# Shaping a nanobody against a bacterial nuclease domain

The target is a bacterial protein containing a Phage-Barnase-EndoU-ColicinE5/D-RelE like nuclease 3 domain. The binding site spans strands, loops and a short stretch of helix, mixing acidic and hydrophobic side chains.

Target sequence: MAGYYDEILGIVEYPNHVIKGYEGALIALGKAEKERFIAVVYKEINGDDGFIITAYFTSKVKLEREVILWQRQE

Starting nanobody: QVQLVESGGGPVEAGGSLRLSCAASGRTGNIAGMAWFRQAPGKEREFLSVLKLITDRTSIADSVKGRFTMSRDPAKITVYLQMNGLKPEDTAVYYCAASRRPALLLSTGPSRYDDWGQGTQVTVSS

Numbering runs sequentially along each chain, and mutations are always in the binder. All structures and outcomes are model predictions, so experiments might disagree.

## Step 1: Position 57

In CDR2, Arg57 packs against the target's Glu44 and Asn46 and hydrogen-bonds to its Ile45 backbone. Does Arg57 to Leu help the binder attach?

Yes, it is predicted to attach better, and the mutation stays. Leucine keeps both packing contacts without the hydrogen bond, suggesting that a compact aliphatic side chain is enough here.

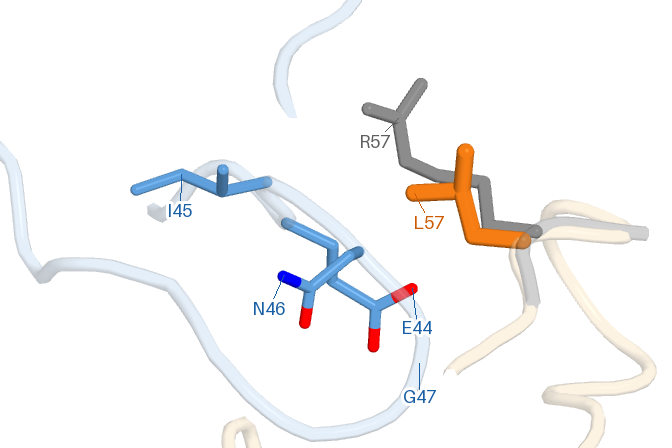
Arg57 to Leu beside target Glu44 and Asn46, with the old side chain gray, the new one orange and target residues blue. In every panel, a dashed line is a polar contact in that particular model; some don't hold up in repeat predictions, and the text doesn't count them.

## Step 2: Positions 102, 103 and 105

In CDR3, Pro102 touches the target's Pro15, Val18 and Trp70, Ala103 touches Glu13, and Leu105 grazes Asp48 and Asp49. Do Pro102 to Val, Ala103 to Phe and Leu105 to Phe improve complementarity?

Yes, predicted binding improves, and all three are kept. Val102 adds a backbone hydrogen bond to the target's Glu13, plausibly using the amide hydrogen proline lacks. Phe103 nestles against the target's Val12, Tyr42, Gly50 and Phe51, while Phe105 stays peripheral. Both gains may contribute.

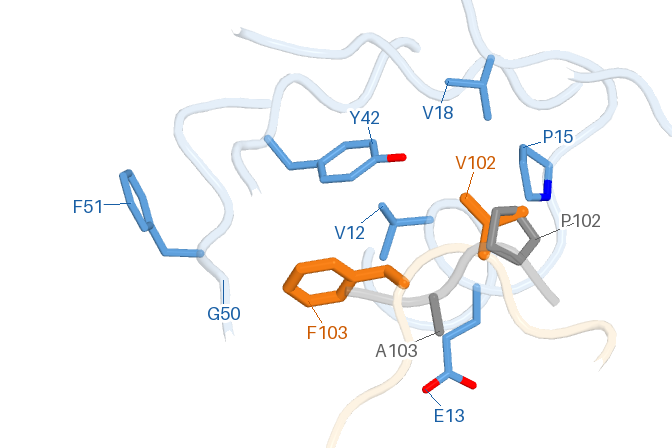
Pro102 to Val and Ala103 to Phe among target Val12, Glu13, Pro15, Tyr42 and Phe51.

## Step 3: Positions 52 and 104

Lys52 in CDR2 forms a salt bridge with the target's Glu44 and touches Gly47; Leu104 in CDR3 grazes Asp48. Would Lys52 to Leu and Leu104 to Pro tighten or loosen the grip?

They are predicted to tighten it, and both carry forward. Leu52 still covers the target's Glu44 and Gly47, Pro104 meets Glu44, Asp48 and Asp49, and Phe103 reaches Ile52. Closer packing may outweigh the lost salt bridge.

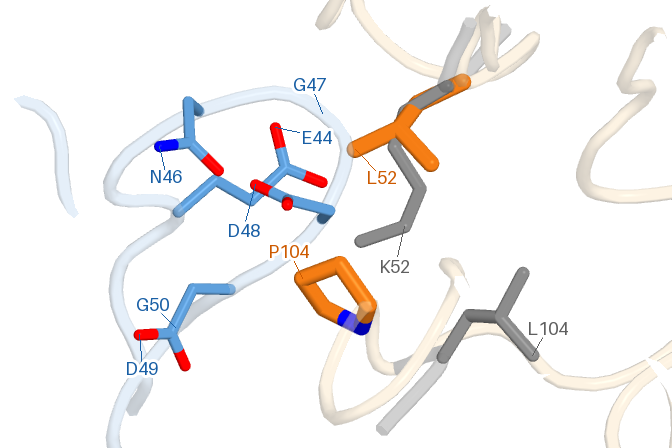
Lys52 to Leu and Leu104 to Pro near target Glu44, Gly47, Asp48 and Asp49.

## Step 4: Positions 55, 57 and 101

Thr55 touches the target's Leu26 and hydrogen-bonds to Glu44, Leu57 rests on Glu44 and Asn46, and Arg101 engages Glu13 and Tyr14. Are Thr55 to Met, Leu57 to Phe and Arg101 to Ile deleterious?

Yes, severely so in the prediction, and they are dropped. The binder cannot be placed reliably. Lost hydrogen bonds or crowding could be responsible.

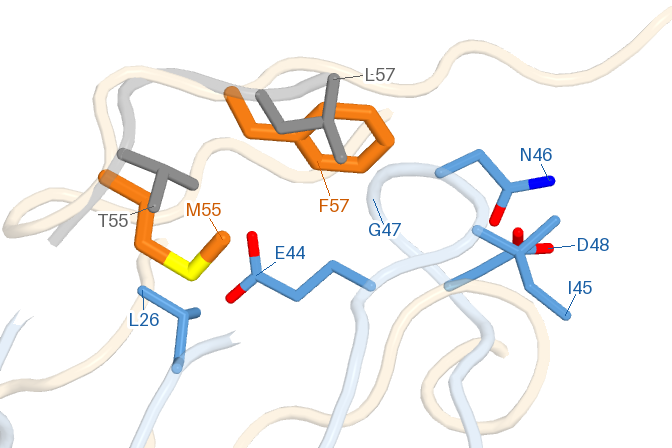
Thr55 to Met and Leu57 to Phe, overlaid on the earlier design's pose near target Leu26, Glu44 and Asn46.

## Step 5: Positions 29, 59 and 100

Gly29 in CDR1 brushes the target's Trp70 and Gln73, Ser59 hydrogen-bonds to Asn46, Gly47 and Asp48, and Arg100 touches Tyr14. Do Gly29 to Ala, Ser59 to Lys and Arg100 to Ser help the binder attach?

No, predicted attachment is far weaker, and the set is discarded. No dependable binding position emerges. Losing serine's close hydrogen bonds is one possible cause.

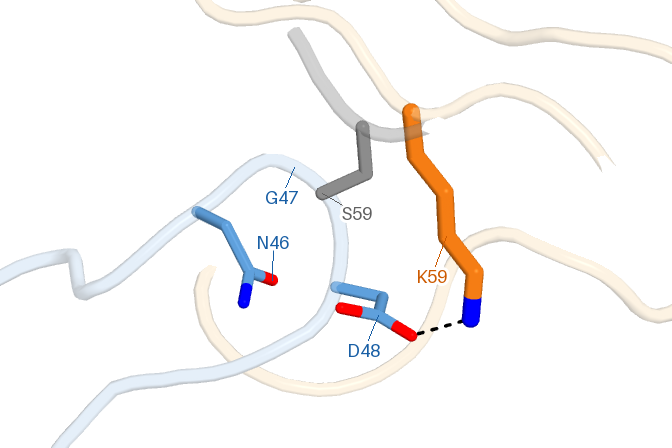
Ser59 to Lys beside target Asn46, Gly47 and Asp48.

## Step 6: Positions 52, 54 and 59

Leu52 covers the target's Glu44 and Gly47, Ile54 touches Val18, Leu69 and Trp70, and Ser59 bonds to Asn46 through Asp48. Do Leu52 to Phe, Ile54 to Ala and Ser59 to Asn improve complementarity?

No, modelled binding worsens sharply, and none is kept. Phe52 only grazes the target's Gly47, Ala54 retains just Trp70, and Asn59 loses the hydrogen bonds. The damage may be shared.

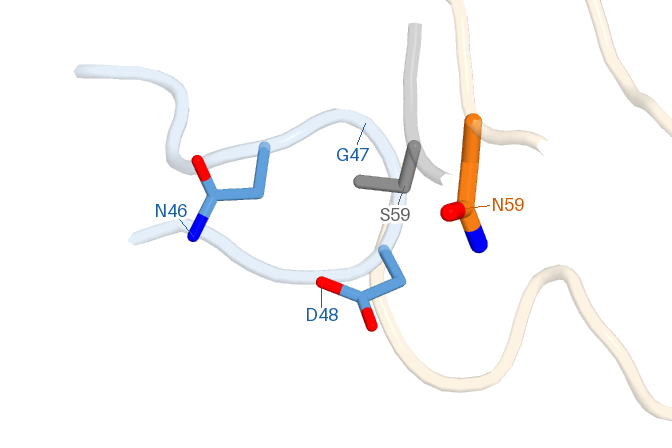
Ser59 to Asn beside target Asn46, Gly47 and Asp48.

## Step 7: Position 107

Ser107 in CDR3 rests against the target's Asp48. Would Ser107 to Ala tighten or loosen the grip?

Probably neither: predicted binding barely moves, so serine stays. Alanine makes the same contact, suggesting the hydroxyl adds little.

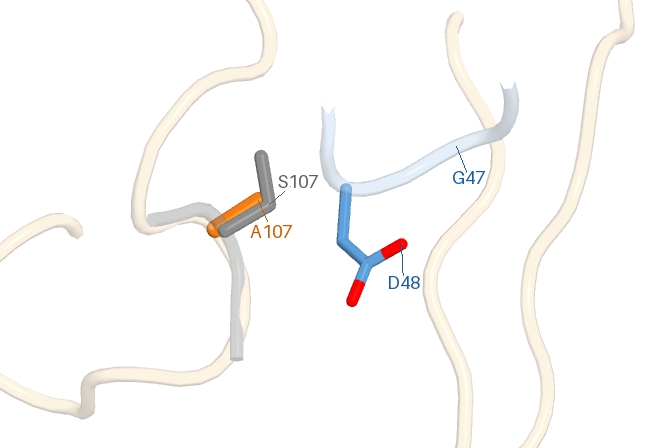
Ser107 to Ala near target Gly47 and Asp48.

## Step 8: Positions 31, 100 and 101

Ile31 brushes the target's Trp70, Arg100 touches Tyr14, and Arg101 touches Glu13 and hydrogen-bonds to Tyr14. Are Ile31 to Leu, Arg100 to Lys and Arg101 to Ser deleterious?

Yes, the predicted loss is large, and they are rejected. Leu31 and Lys100 preserve their contacts, but Ser101 loses the target's Tyr14. Its short reach is a plausible, unproven cause.

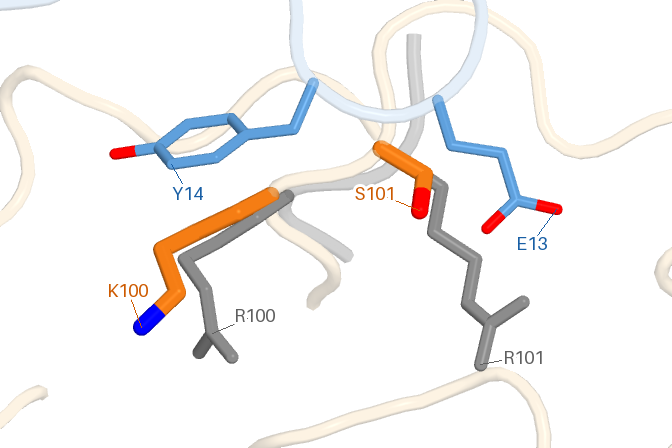
Arg101 to Ser and Arg100 to Lys beside target Glu13 and Tyr14.

## Step 9: Position 106

Leu106 in CDR3 only skims the target's Asp48. Does Leu106 to Gly help the binder attach?

Yes, predicted attachment is better, making this the best design so far. The contact remains faint and does not explain the gain. Glycine may let the loop turn more comfortably.

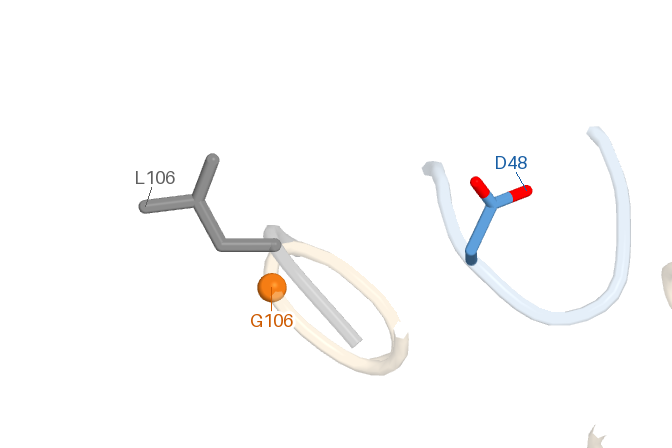
Leu106 to Gly near target Asp48.

## Step 10: Positions 100, 103 and 104

Arg100 touches the target's Tyr14, Phe103 sits among Val12, Tyr42, Gly50, Phe51 and Ile52, and Pro104 meets Glu44, Asp48 and Asp49. Do Arg100 to Lys, Phe103 to Trp and Pro104 to Lys improve complementarity?

No, computed binding is much worse, and they are dropped. Lys100 keeps its contact, but Trp103 loses the target's Phe51 and Ile52, and Lys104 merely grazes Asp48. The larger residues may seat poorly.

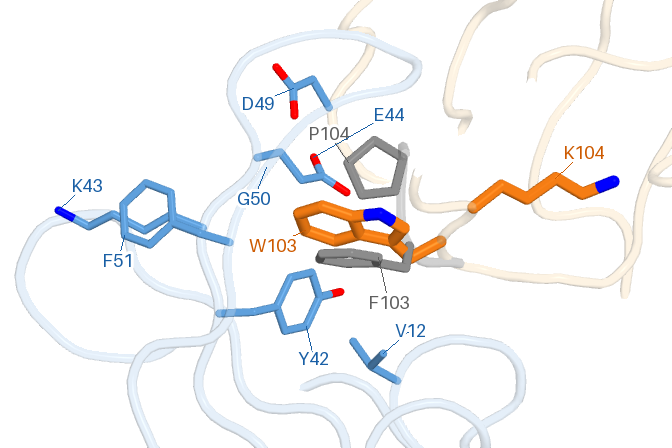
Phe103 to Trp and Pro104 to Lys near target Val12, Tyr42, Glu44, Asp49 and Phe51.

## Step 11: Positions 30, 54 and 101

Asn30 hydrogen-bonds to the target's Tyr14 and Gln73, Ile54 touches Val18, Leu69 and Trp70, and Arg101 touches Glu13. Would Asn30 to His, Ile54 to Pro and Arg101 to Lys tighten or loosen the grip?

Neither, by the prediction, so none is adopted. His30 shifts to the target's Arg72 and Glu74, Pro54 loses Leu69, and Lys101 reaches Glu13 and Tyr14. Some CDR2 hydrogen bonds disappear, so gains and losses may cancel.

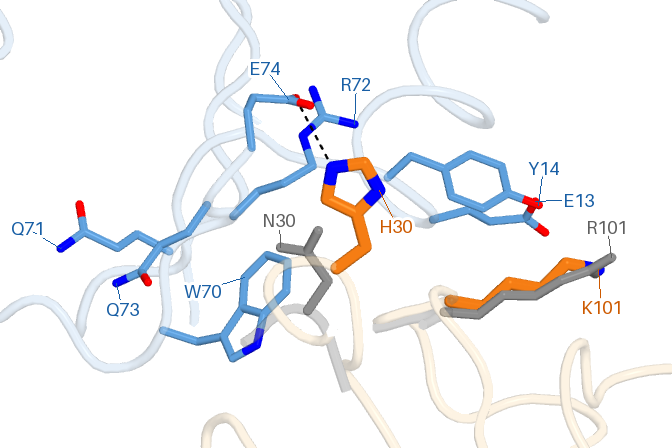
Asn30 to His and Arg101 to Lys with target Glu13, Tyr14, Arg72, Gln73 and Glu74.

## Step 12: Positions 55 and 59

Thr55 hydrogen-bonds to the target's Glu44, and Ser59 to Asn46, Gly47 and Asp48. Are Thr55 to Lys and Ser59 to Asp deleterious?

Yes, predicted binding falls, and both are discarded. Lys55 leaves the target's Glu44 for the Gly24 backbone, while Asp59 holds only Gly47. Nearby Asp48 on the target may repel the new carboxylate.

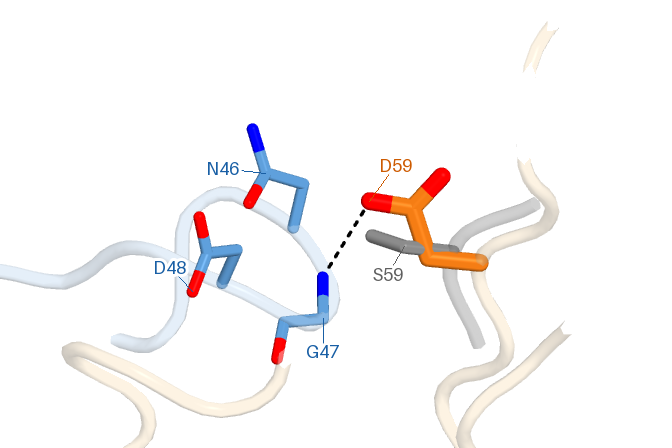
Ser59 to Asp beside target Asn46, Gly47 and Asp48.

## Step 13: Positions 56 and 107

Asp56 in CDR2 has no lasting target contact; Ser107 now hydrogen-bonds to the target's Gly47 backbone and touches Asp48. Do Asp56 to Gly and Ser107 to Ala help the binder attach?

No, predicted attachment is about as before, and neither is kept. Gly56 stays clear of the target, and Ala107 keeps its packing. The lost hydrogen bond seems dispensable.

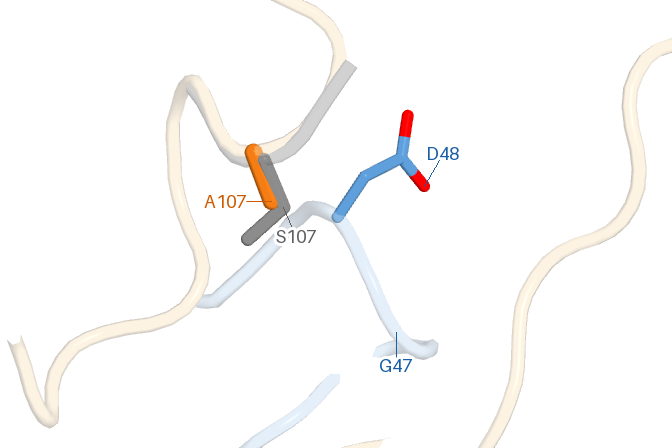
Ser107 to Ala beside target Gly47 and Asp48.

## Step 14: Positions 99, 107 and 109

In CDR3, Ser99 and Gly109 lack stable target contacts, while Ser107 meets the target's Gly47 and Asp48. Do Ser99 to Lys, Ser107 to Ala and Gly109 to Leu improve complementarity?

Yes, predicted binding improves, and all three stay. Neither Lys99 nor Leu109 engages the target, so contacts offer no explanation. Since Ala107 looked neutral earlier, the other two may act through loop shape or overall charge.

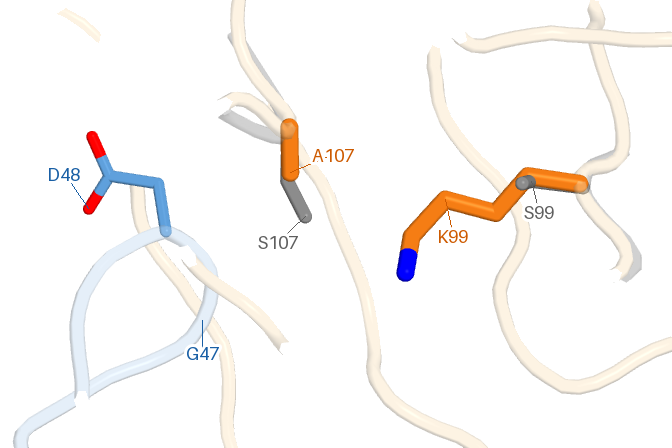
Ser107 to Ala and Ser99 to Lys, with target Gly47 and Asp48.

## Step 15: Position 106

Gly106 lies just within reach of the target's Asp48. Would Gly106 to Tyr tighten or loosen the grip?

It is predicted to loosen it, so glycine stays. The ring gains no real contact. Together with the leucine result, this suggests the loop prefers glycine's flexibility to bulk.

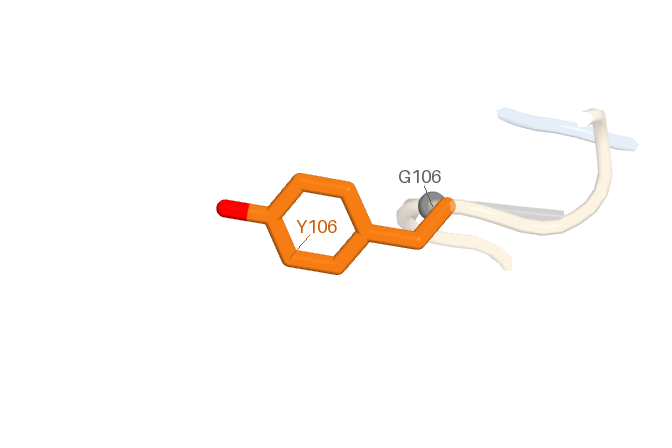
Gly106 to Tyr, with no target residue near enough to draw.

## Step 16: Positions 104, 105 and 106

Pro104 meets the target's Glu44, Asp48 and Asp49; Phe105 skims both aspartates, and Gly106 skims Asp48. Are Pro104 to Ala, Phe105 to Trp and Gly106 to Asp deleterious?

Yes, modelled binding weakens, and they are rejected. Contacts change little and leave the loss unexplained. Altered loop shape or added negative charge may matter.

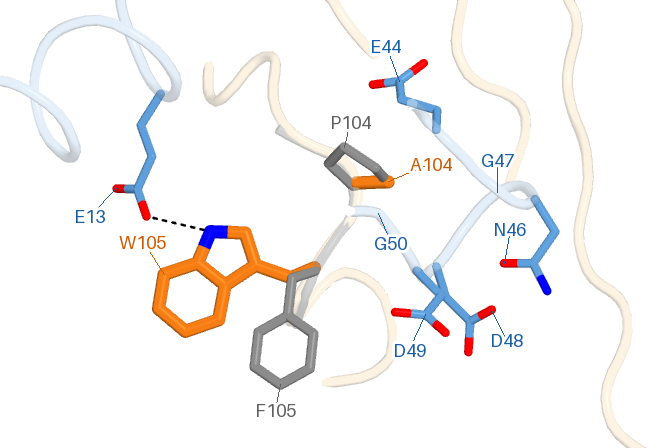
Pro104 to Ala and Phe105 to Trp near target Glu13, Glu44, Asp48 and Asp49.

## Step 17: Positions 29, 31 and 104

Gly29 and Ile31 brush the target's Trp70, and Pro104 rests on Glu44, Asp48 and Asp49. Do Gly29 to Arg, Ile31 to Met and Pro104 to His help the binder attach?

No, predicted attachment is far poorer, and none carries forward. Arg29 touches the target's Gln73, Met31 stays marginal, and His104 hydrogen-bonds to the Asp49 and Gly50 backbone. These additions do not explain the drop, though Phe103 loses the target's Gly50, hinting at a disturbed fit.

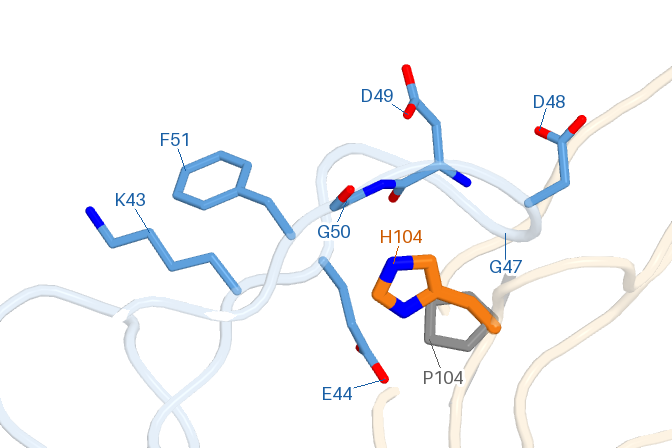
Pro104 to His near target Glu44, Asp48, Asp49 and Gly50.

## Step 18: Positions 57, 101 and 108

Leu57 covers the target's Glu44 and Asn46, Arg101 forms a salt bridge with Glu13 and touches Tyr14, and Thr108 touches Asp48. Do Leu57 to Lys, Arg101 to Gln and Thr108 to Glu improve complementarity?

No, predicted binding worsens, and they are dropped. Lys57 bonds to the target's Glu44 backbone but loses Asn46. Gln101 gives up the salt bridge, and Glu108 brings like charge near the target's Asp48. Each could contribute.

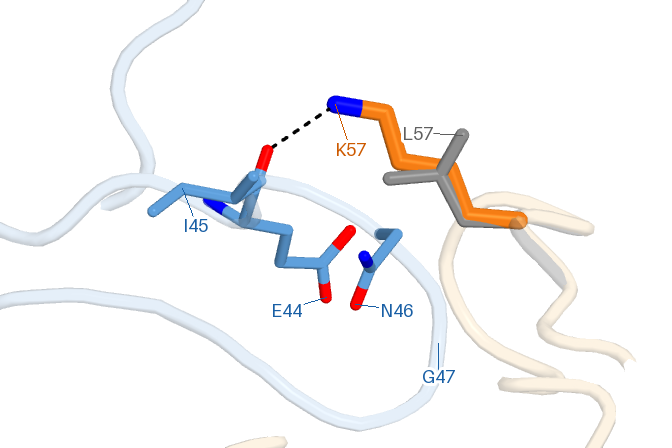
Leu57 to Lys beside target Glu44, Ile45 and Asn46.

## What this target wants

The best design overall comes from step 14 and includes the mutations of steps 1, 2, 3 and 9. It is predicted to bind far better than the start, with a confidently modelled interface.

Final nanobody: QVQLVESGGGPVEAGGSLRLSCAASGRTGNIAGMAWFRQAPGKEREFLSVLLLITDLTSIADSVKGRFTMSRDPAKITVYLQMNGLKPEDTAVYYCAAKRRVFPFGATLPSRYDDWGQGTQVTVSS

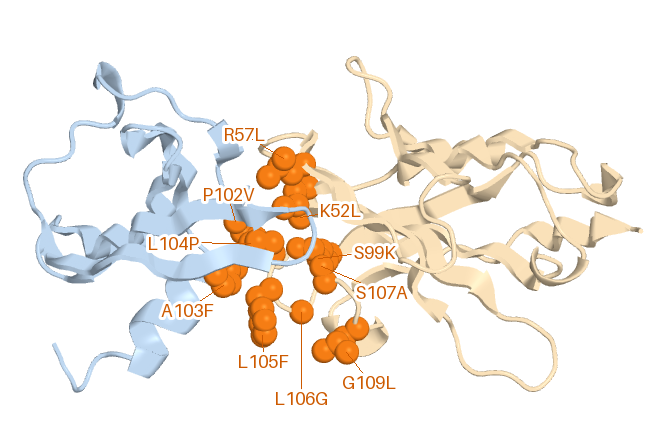
The final complex, with the target pale blue, the binder pale orange and the side chains that differ from the start as orange spheres.

In CDR3, the predictions favor Phe103 in the hydrophobic patch around the target's Val12, Tyr42, Phe51 and Ile52, with backbone hydrogen bonds from Val102 and Phe103 to Glu13 and Val12. They also favor compact Pro104, flexible Gly106 and a long, positive side chain at 101; the binder's Arg101 and Arg112 both pair with the target's Glu13.

In CDR2, they favor leucines at 52 and 57 over the target's Glu44, and hydrophobic packing from 54 toward Val18 and Trp70. Small hydroxyl side chains suit 55 and 59, bonding to the target's Glu44 and its Asn46 to Asp48 stretch, respectively.

The predictions disfavor bulk at 106. More tentatively, because these mutations came in groups, they discourage replacing Ser59 or Pro104, enlarging Phe103, neutralizing position 101, or placing acidic side chains near the target's Asp48.